Student: A phenylalanine on one strand of this thioesterase stands out as the site's aromatic landmark. Here is the target: MKKLNNPFIGGKDYCCFGCAPHNESGLKMEFYEDGDEVVSLWDAPDHFQGYNYILHGGVRATLIDELAAWVVFIKLKTAGYTTKLEVNYSGPVYTNRGKITLRGRLREMKKNIAVVDVDIYDEKDKIVTSGTAEYFTIPERIAVKKMMYPGYENFYQAED

And here is the starting minibinder: MSDSVELVIQILDHRNYSKEQKLAVLEEAKKNGDVIEFPFGNGALSFTLTEEEFKDLFDYFKSQ

Here is the predicted structure of the unmutated complex.
């Protein structure tokens, strides 16, 4: 897997709940590219619990939404807006049990709507969540101007 | 057509606006400083349309 750069860091007013490393209340997600997939390895802290020591279901939905956005950033080379998020919960995620794995991929385009599938695997590689996000994609030139999309090249490290 | 014109068309089509509703959106924008704003769940897009962009949109929707 190749680690992706977060080019939003240092941007004016940037404090995304999903990916900003400086957001004290945020998820601080990091991302990797693995072939056709975008991957995130993430630790579930106790303070994001719903029921005792079980990761809140809404936080799992947020993880899926953020990963799907990075699929759009990387694979479609633009930004978009979430118009639908569907999440199926098939097992628990326990807090403080090690890294869980999110894997996302572009399924299809319905006109300008990106349909992105994201799965969550627990720390033992058991599937515990499946989700589908629909993103209304924005032409890159507009995304750069109005949504601060930094250009897809900035998600990759420069070659030495 | 400009990228703004094309995107306005795509948004209104995605939201299933009728021809009459599309024209009403343009008329309302002219009353509000030539601005169309589209809310989304996690953001909004706002367009300040030029005279040429308005003409292109009116012509396009009237031809439907």
């Amino acid at each position: 897997m190749k680690k992706l750069n977060n080019p939003f860091i240092g941007g004016k007013d940037y404090c995304c709940f999903g990916c900003a490393p400086h957001n004290e209340s945020g998820l601080k997600m990091e991302f990797y590219e693995d072939g056709d997939e975008v991957v995130s390895l993430w630790d579930a802290p106790d303070h994001f619990q719903g029921y005792n020591y079980i990761l809140h279901g809404g936080v799992r939905a947020t993880l899926i939404d953020e990963l799907a956005a990075w699929v759009v950033f990387i694979k479609l080379k633009t930004a978009g807006y979430t118009t639908k998020l569907e999440v199926n919960y098939s097992g628990p995620v326990y807090t403080n049990r090690g890294k869980i794995t999110l894997r996302g991929r572009l399924r299809e385009m319905k006109k300008n709507i990106a349909v992105v599938d994201v799965d969550i695997y627990d720390e033992k590689d058991k599937i515990v969540t499946s989700g589908t996000a629909e993103y209304f994609t924005i032409p890159e030139r507009i995304a750069v101007k109005k949504m601060m999309y930094p250009g897809y090249e900035n998600f990759y490290q420069a070659e030495d | 057509m400009s990228d703004s014109v094309e995107l306005v068309i795509q948004i209104l089509d995605h939201r299933n606006y009728s021809k009459e509703q599309k024209l009403a959106v343009l008329e309302e924008a002219k009353k509000n400083g030539d601005v169309i704003e589209f809310p989304f769940g996690n953001g909004a897009l706002s367009f300040t349309l030029t005279e040429e962009e308005f003409k292109d949109l009116f012509d396009y929707f009237k031809s439907q």

Tutor: That is the target's F136. Keep in mind that every structure and binding outcome here is computed, with nothing measured. We compare each mutant with the template, the best design so far.

Student: The starting design has no reliable placement, so S4, in the binder's first helix, has no contacts to describe. How does binding shift, if at all, with S4→E?

Tutor: It is predicted to shift upward. E4 forms a salt bridge with the target's R141 and rests against I142. Pairing opposite charges probably helps locate the helix. This mutant becomes the template.

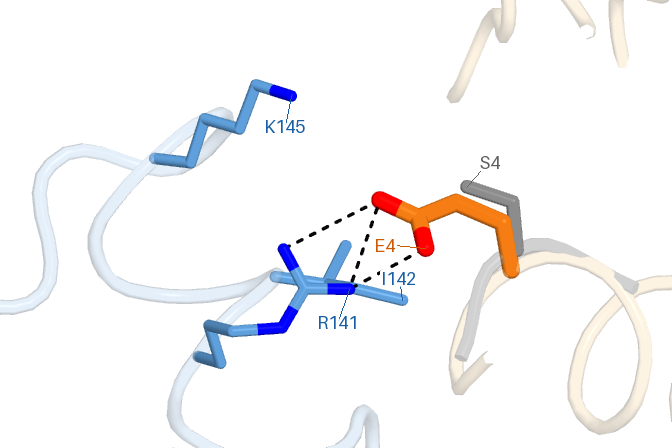
S4→E near the target's R141, I142 and K145, with the old side chain gray, the new one orange and target residues blue. Only one of the repeated predictions is pictured each time, with dashes for its possible hydrogen bonds; the text goes by what most predictions agree on, which may be fewer bonds.

Student: Further along that helix, H14 lies against the target's I113 and F136. Does H14→F leave binding intact?

Tutor: No, it is predicted to impair binding severely, and the binder loses its defined placement. Phenylalanine looks reasonable beside such hydrophobic neighbours, so the contacts don't explain this.

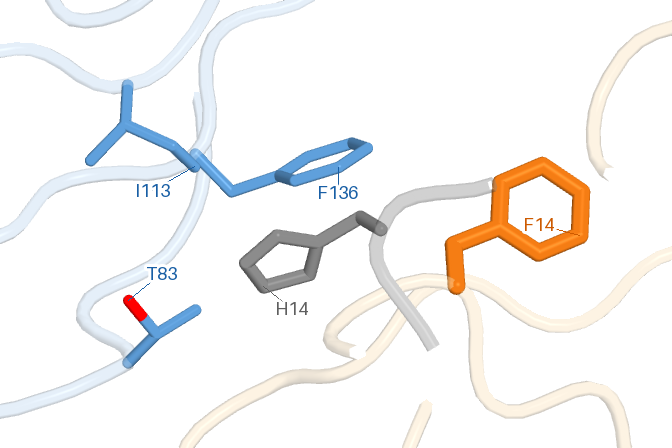
H14→F beside the target's T83, I113 and F136.

Student: The binder's L7 nestles among the target's F136, I138, P139 and I142, while its loop residue G43 just grazes Y81. Is binding preserved, improved or reduced following L7→K with G43→S?

Tutor: Greatly reduced, in the prediction, with no convincing docking left. Burying a charge in that greasy patch is a likely cost, though losing glycine's flexibility could also matter.

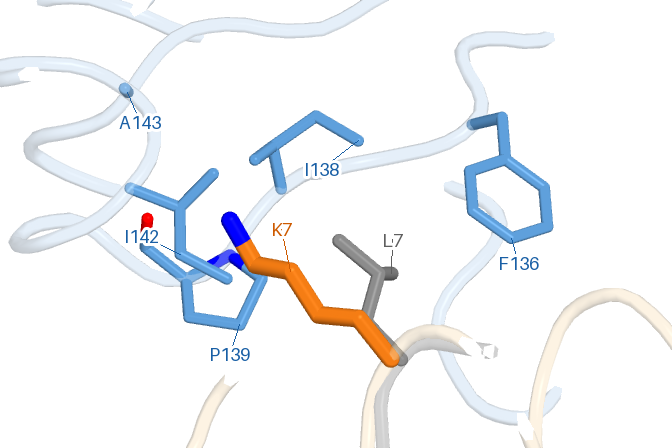
L7→K, laid onto the earlier design's pose, near the target's F136, I138, P139 and I142.

Student: Next come D3→H, L7→R, H14→F and L45→N together. D3 pairs with the target's R141 and touches I142, L7 and H14 sit as before, and L45, on the binder's second strand, meets Y81, I138 and K146. True or false: these edits would favor binding.

Tutor: False; they are predicted to disfavor it heavily, leaving the placement unresolved. An acid disappears and two hydrophobic anchors turn polar, all plausibly harmful, but no single edit can be blamed.

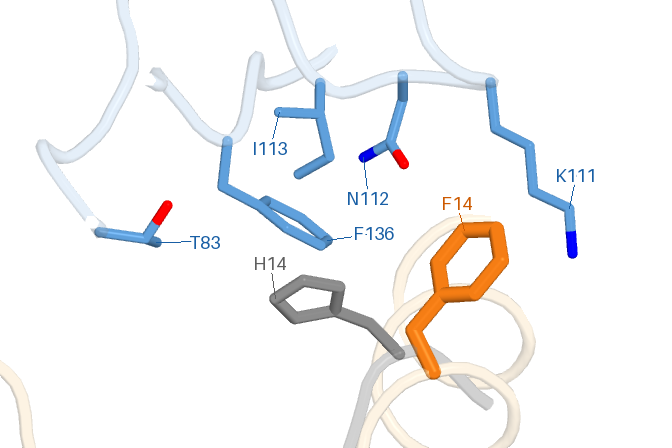
H14→F, laid onto the earlier design's pose, near the target's T83, I113 and F136.

Student: E4 contacts R141 and I142, and the binder's strand residue S46 makes a backbone hydrogen bond to the target's K146. Should I worry that E4→W with S46→M might wreck binding?

Tutor: Yes, binding is predicted to worsen, and the arrangement becomes uncertain. Tryptophan cannot form the salt bridge, which may explain it, although methionine could contribute.

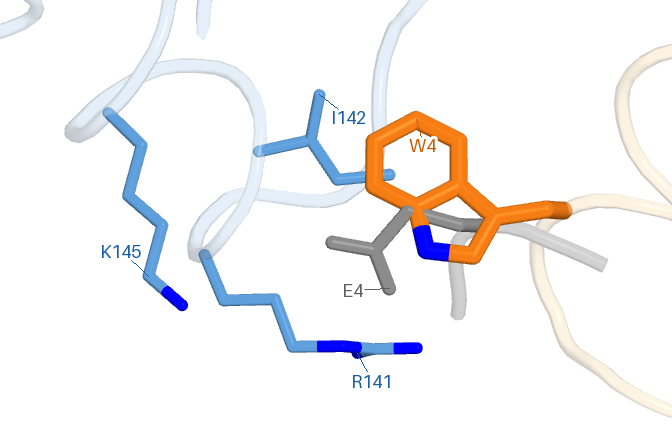
E4→W near the target's R141, I142 and K145.

Student: D3 contacts R141 and I142, whereas its helix neighbour V5 has no lasting contact with the target. Would D3→E with V5→A hurt the binder's grip?

Tutor: No, the modelled grip improves. E3 keeps the R141 salt bridge, though both it and the binder's F47 now miss I142, and A5 stays clear of the target. Glutamate and alanine suit helices better than aspartate and valine, which may be the benefit. Both edits enter the template.

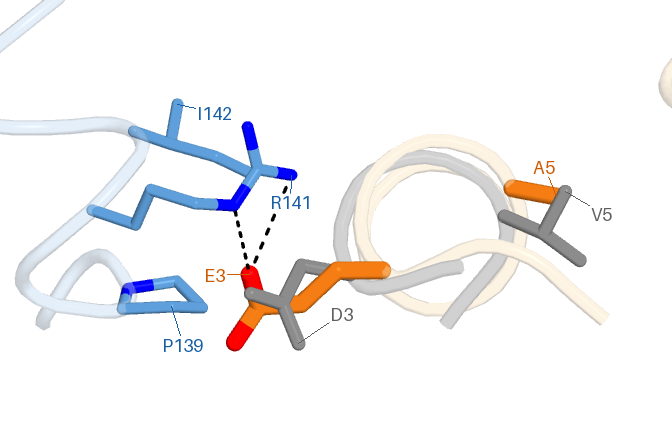
D3→E and V5→A, with the target's P139, R141 and I142.

Student: Now E3 pairs with R141, and L7 still occupies the patch around F136 and I138. Which way does binding move with E3→D and L7→E?

Tutor: Sharply downward, by the prediction, and no dependable placement remains. Aspartate at position 3 has already formed that salt bridge, so suspicion falls mainly on the charge replacing leucine.

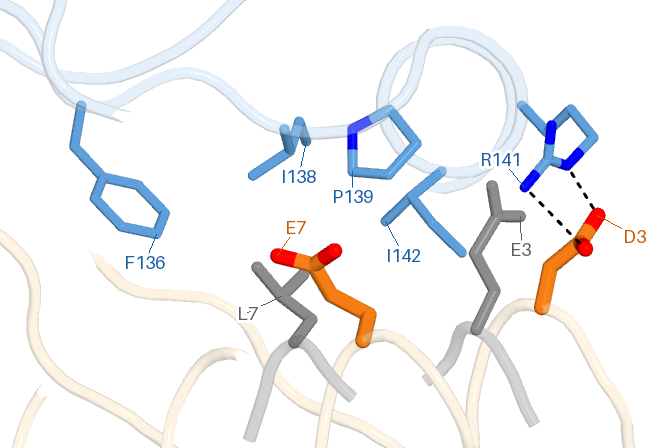
L7→E and E3→D, with the target's F136, I138, P139, R141 and I142.

Student: The binder's L45 sits against the target's Y81, I138 and K146. Does binding survive L45→I?

Tutor: Yes, and it is predicted to improve. I45 touches the same residues, so the contacts alone don't explain the gain. Isoleucine keeps leucine's hydrophobic bulk but branches next to the backbone, a shape that strands tend to favor. The template takes I45.

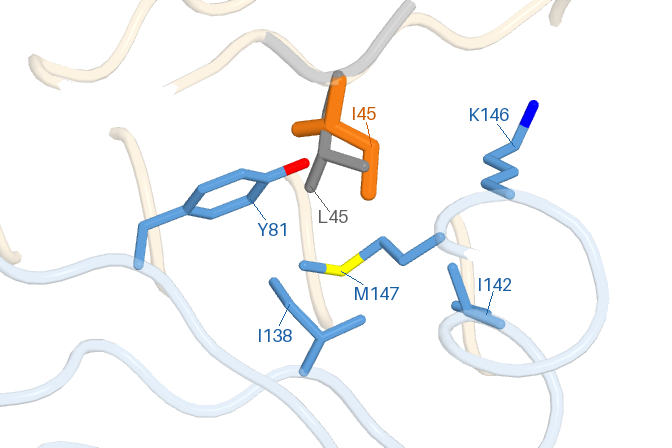
L45→I among the target's Y81, I138, I142, K146 and M147.

Student: K31, in the binder's second helix, makes no steady contact with the target. Is binding preserved, improved or reduced after K31→A?

Tutor: Preserved, as far as the prediction can tell. Alanine is equally uninvolved, presumably because this position lies away from the interface. The template keeps K31.

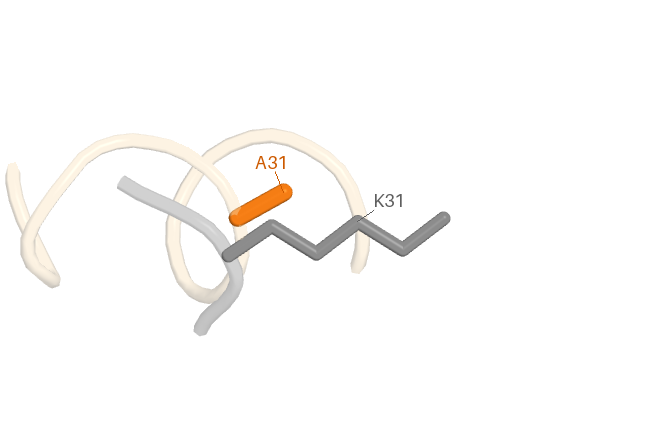
K31→A, with no target residue close enough to be drawn.

Student: H14 leans on I113 and F136, and the binder's loop residue F40 on the target's Y81, T83 and F136. True or false: H14→N with F40→M would favor binding.

Tutor: False; predicted binding falls. N14 no longer holds any contact, and M40 keeps Y81 and F136 but loses T83. The binder's I11 also leaves F136, E4 leaves I142 and N42 stops resting on Y81. E4 gains a salt bridge with the target's K145, and N42 gains packing and a backbone hydrogen bond with T82, apparently without compensating. Removing both rings probably thins the cover around F136, though their shares can't be separated.

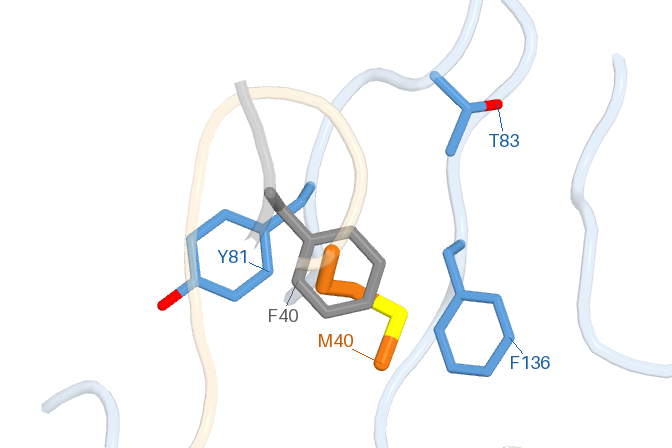
F40→M beside the target's Y81, T83 and F136.

Student: A44, on the binder's second strand, has a backbone hydrogen bond to Y81. Should I be worried about A44→P?

Tutor: No, the prediction seems to leave binding alone. P44 keeps the bond. Proline has no backbone NH to donate, so the bond presumably uses its carbonyl oxygen. The template stays as it is.

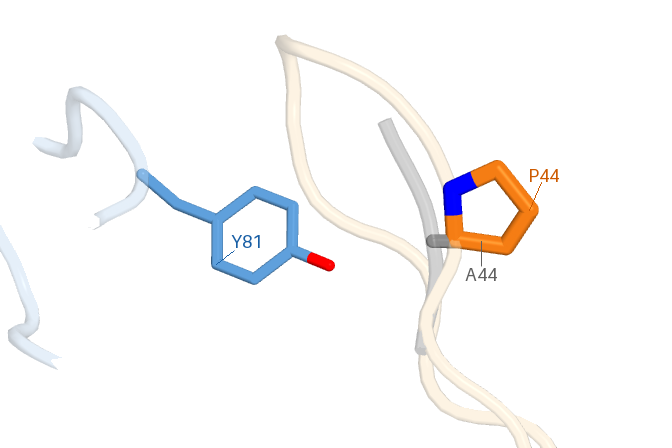
A44→P beside the target's Y81.

Student: The binder's Q10, in the first helix, brushes the target's N112 and F136. In the loop, G41 has no stable contact, while N42 rests on Y81 and hydrogen-bonds to T82, including its backbone. A44 bonds to Y81. Would Q10→A, G41→A, N42→D and A44→P together weaken the grip?

Tutor: No, they are expected to strengthen it. A10 brushes the same residues, A41 lightly meets T82, D42 keeps asparagine's contacts, and P44 only skims Y81 here. With so little new contact, a stiffer loop or steadier helix is a possible reason. Proline alone makes no clear difference, and the other edits aren't isolated. All four join the template.

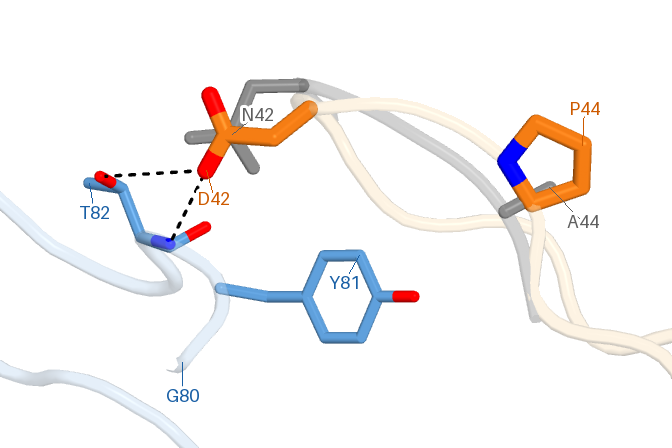
N42→D and A44→P near the target's G80, Y81 and T82.

Student: H14 still touches I113 and F136, and K62, in the binder's third helix, has no regular target contact. How does binding shift with H14→F and K62→R?

Tutor: The prediction shifts upward. F14 covers I113 and F136 and also reaches T83, while R62 stays out of contact. The wider hydrophobic contact may help, but H14→F alone does very badly in the earlier template. Its effect may depend on the intervening edits or on R62, or the predictions may simply be sensitive here. Both edits are carried forward.

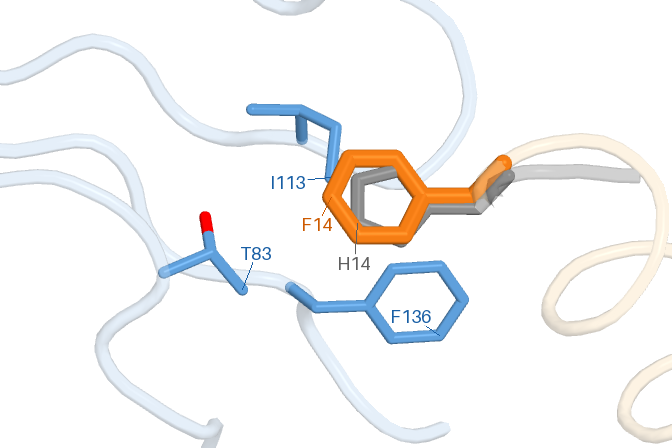
H14→F with the target's T83, I113 and F136.

Student: I45 lies against Y81, I138 and K146. Does I45→V leave binding intact?

Tutor: No, predicted binding drops steeply, and the binder no longer docks with any certainty. Valine branches like isoleucine but is a carbon smaller. Since leucine also supports docking, the position probably needs enough bulk to fill the space, with branching a secondary benefit.

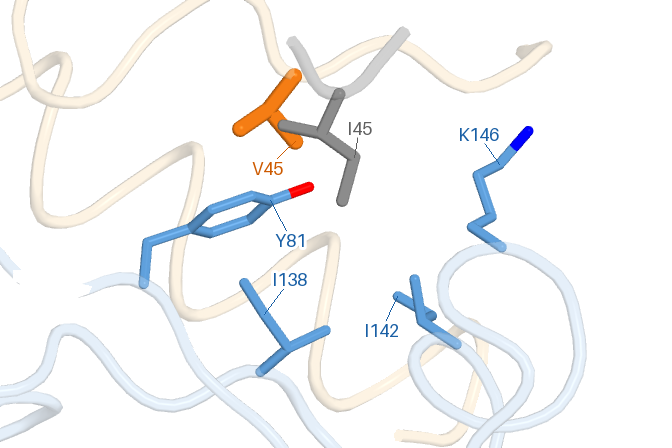
I45→V, laid onto the earlier design's pose, near the target's Y81, I138, I142 and K146.

Student: E4 still pairs with R141 and touches I142. Is binding preserved, improved or reduced with E4→W on its own?

Tutor: Reduced, according to the model. W4 spreads across the target's I142, K145 and K146, but the salt bridge is gone. The binder's L7 also loses P139, and its F47 loses K146. The large ring seems to disturb neighbouring contacts without making up for the missing charge.

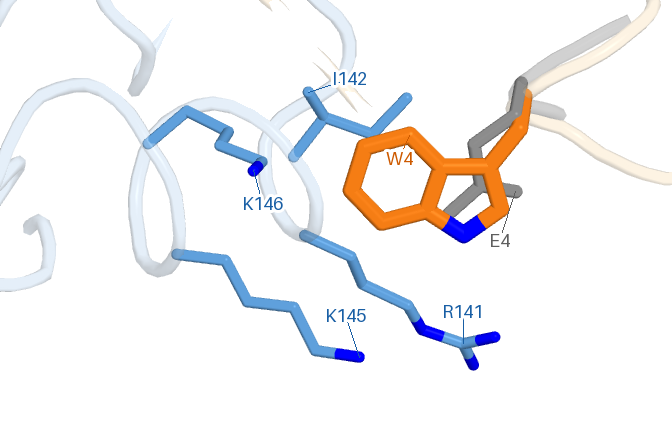
E4→W near the target's R141, I142, K145 and K146.

Student: With E4 on R141 and I142, and L7 among F136, I138, P139 and I142, true or false: E4→K with L7→D would favor binding.

Tutor: False; predicted binding is far poorer, with no trustworthy placement. Lysine would face positively charged target residues, and aspartate would put a charge into the hydrophobic patch. Either could be damaging.

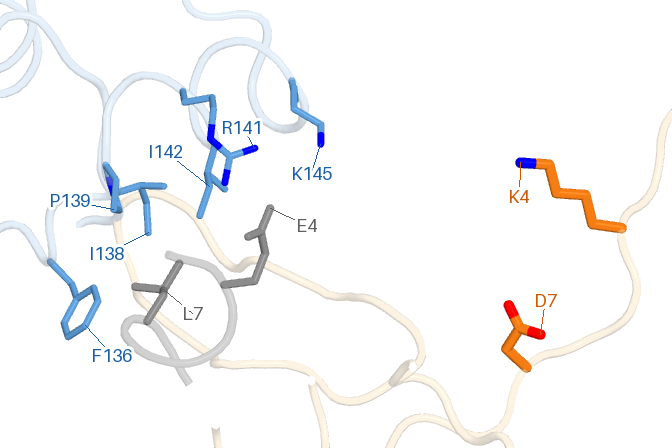
L7→D and E4→K, laid onto the earlier design's pose, near the target's F136, I138, P139, R141, I142 and K145.

Student: Which design comes out best overall?

Tutor: The template carrying D3→E, S4→E, V5→A, Q10→A, H14→F, G41→A, N42→D, A44→P, L45→I and K62→R. Its predicted binding is far better than the start's, and its modelled interface is well defined. Its sequence is: MSEEAELVIAILDFRNYSKEQKLAVLEEAKKNGDVIEFPFADGPISFTLTEEEFKDLFDYFRSQ

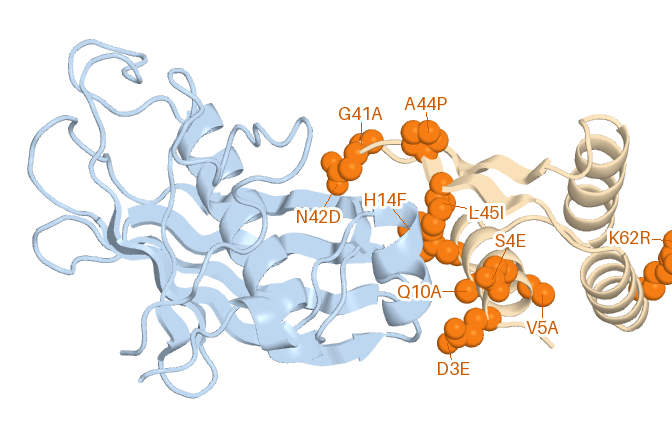
The whole final complex, with the target pale blue, the binder pale orange and side chains that differ from the start as orange spheres.

Student: So what does this target want from a binder?

Tutor: The predictions favor a hydrophobic centre with polar contacts at its edges. On the binder's first helix, glutamates at 3 and 4 pair with the target's R141, and L7 fills the patch formed by F136, I138, P139 and I142. The binder's I11, F14 and F40 gather around F136, although the case for F14 depends on context.

In the binder's loop and strand, D42 hydrogen-bonds to the target's T82, while the backbones of P44 and S46 bond to Y81 and K146. Position 45 does best with isoleucine against Y81, I138 and K146, and F47 adds contact with K146.

The predictions argue against replacing the acid at 4 with tryptophan, shrinking 45 to valine, or removing the rings at 14 and 40 together. They also argue against a charge at 7: every mutant carrying one fares far worse, though each includes other edits too.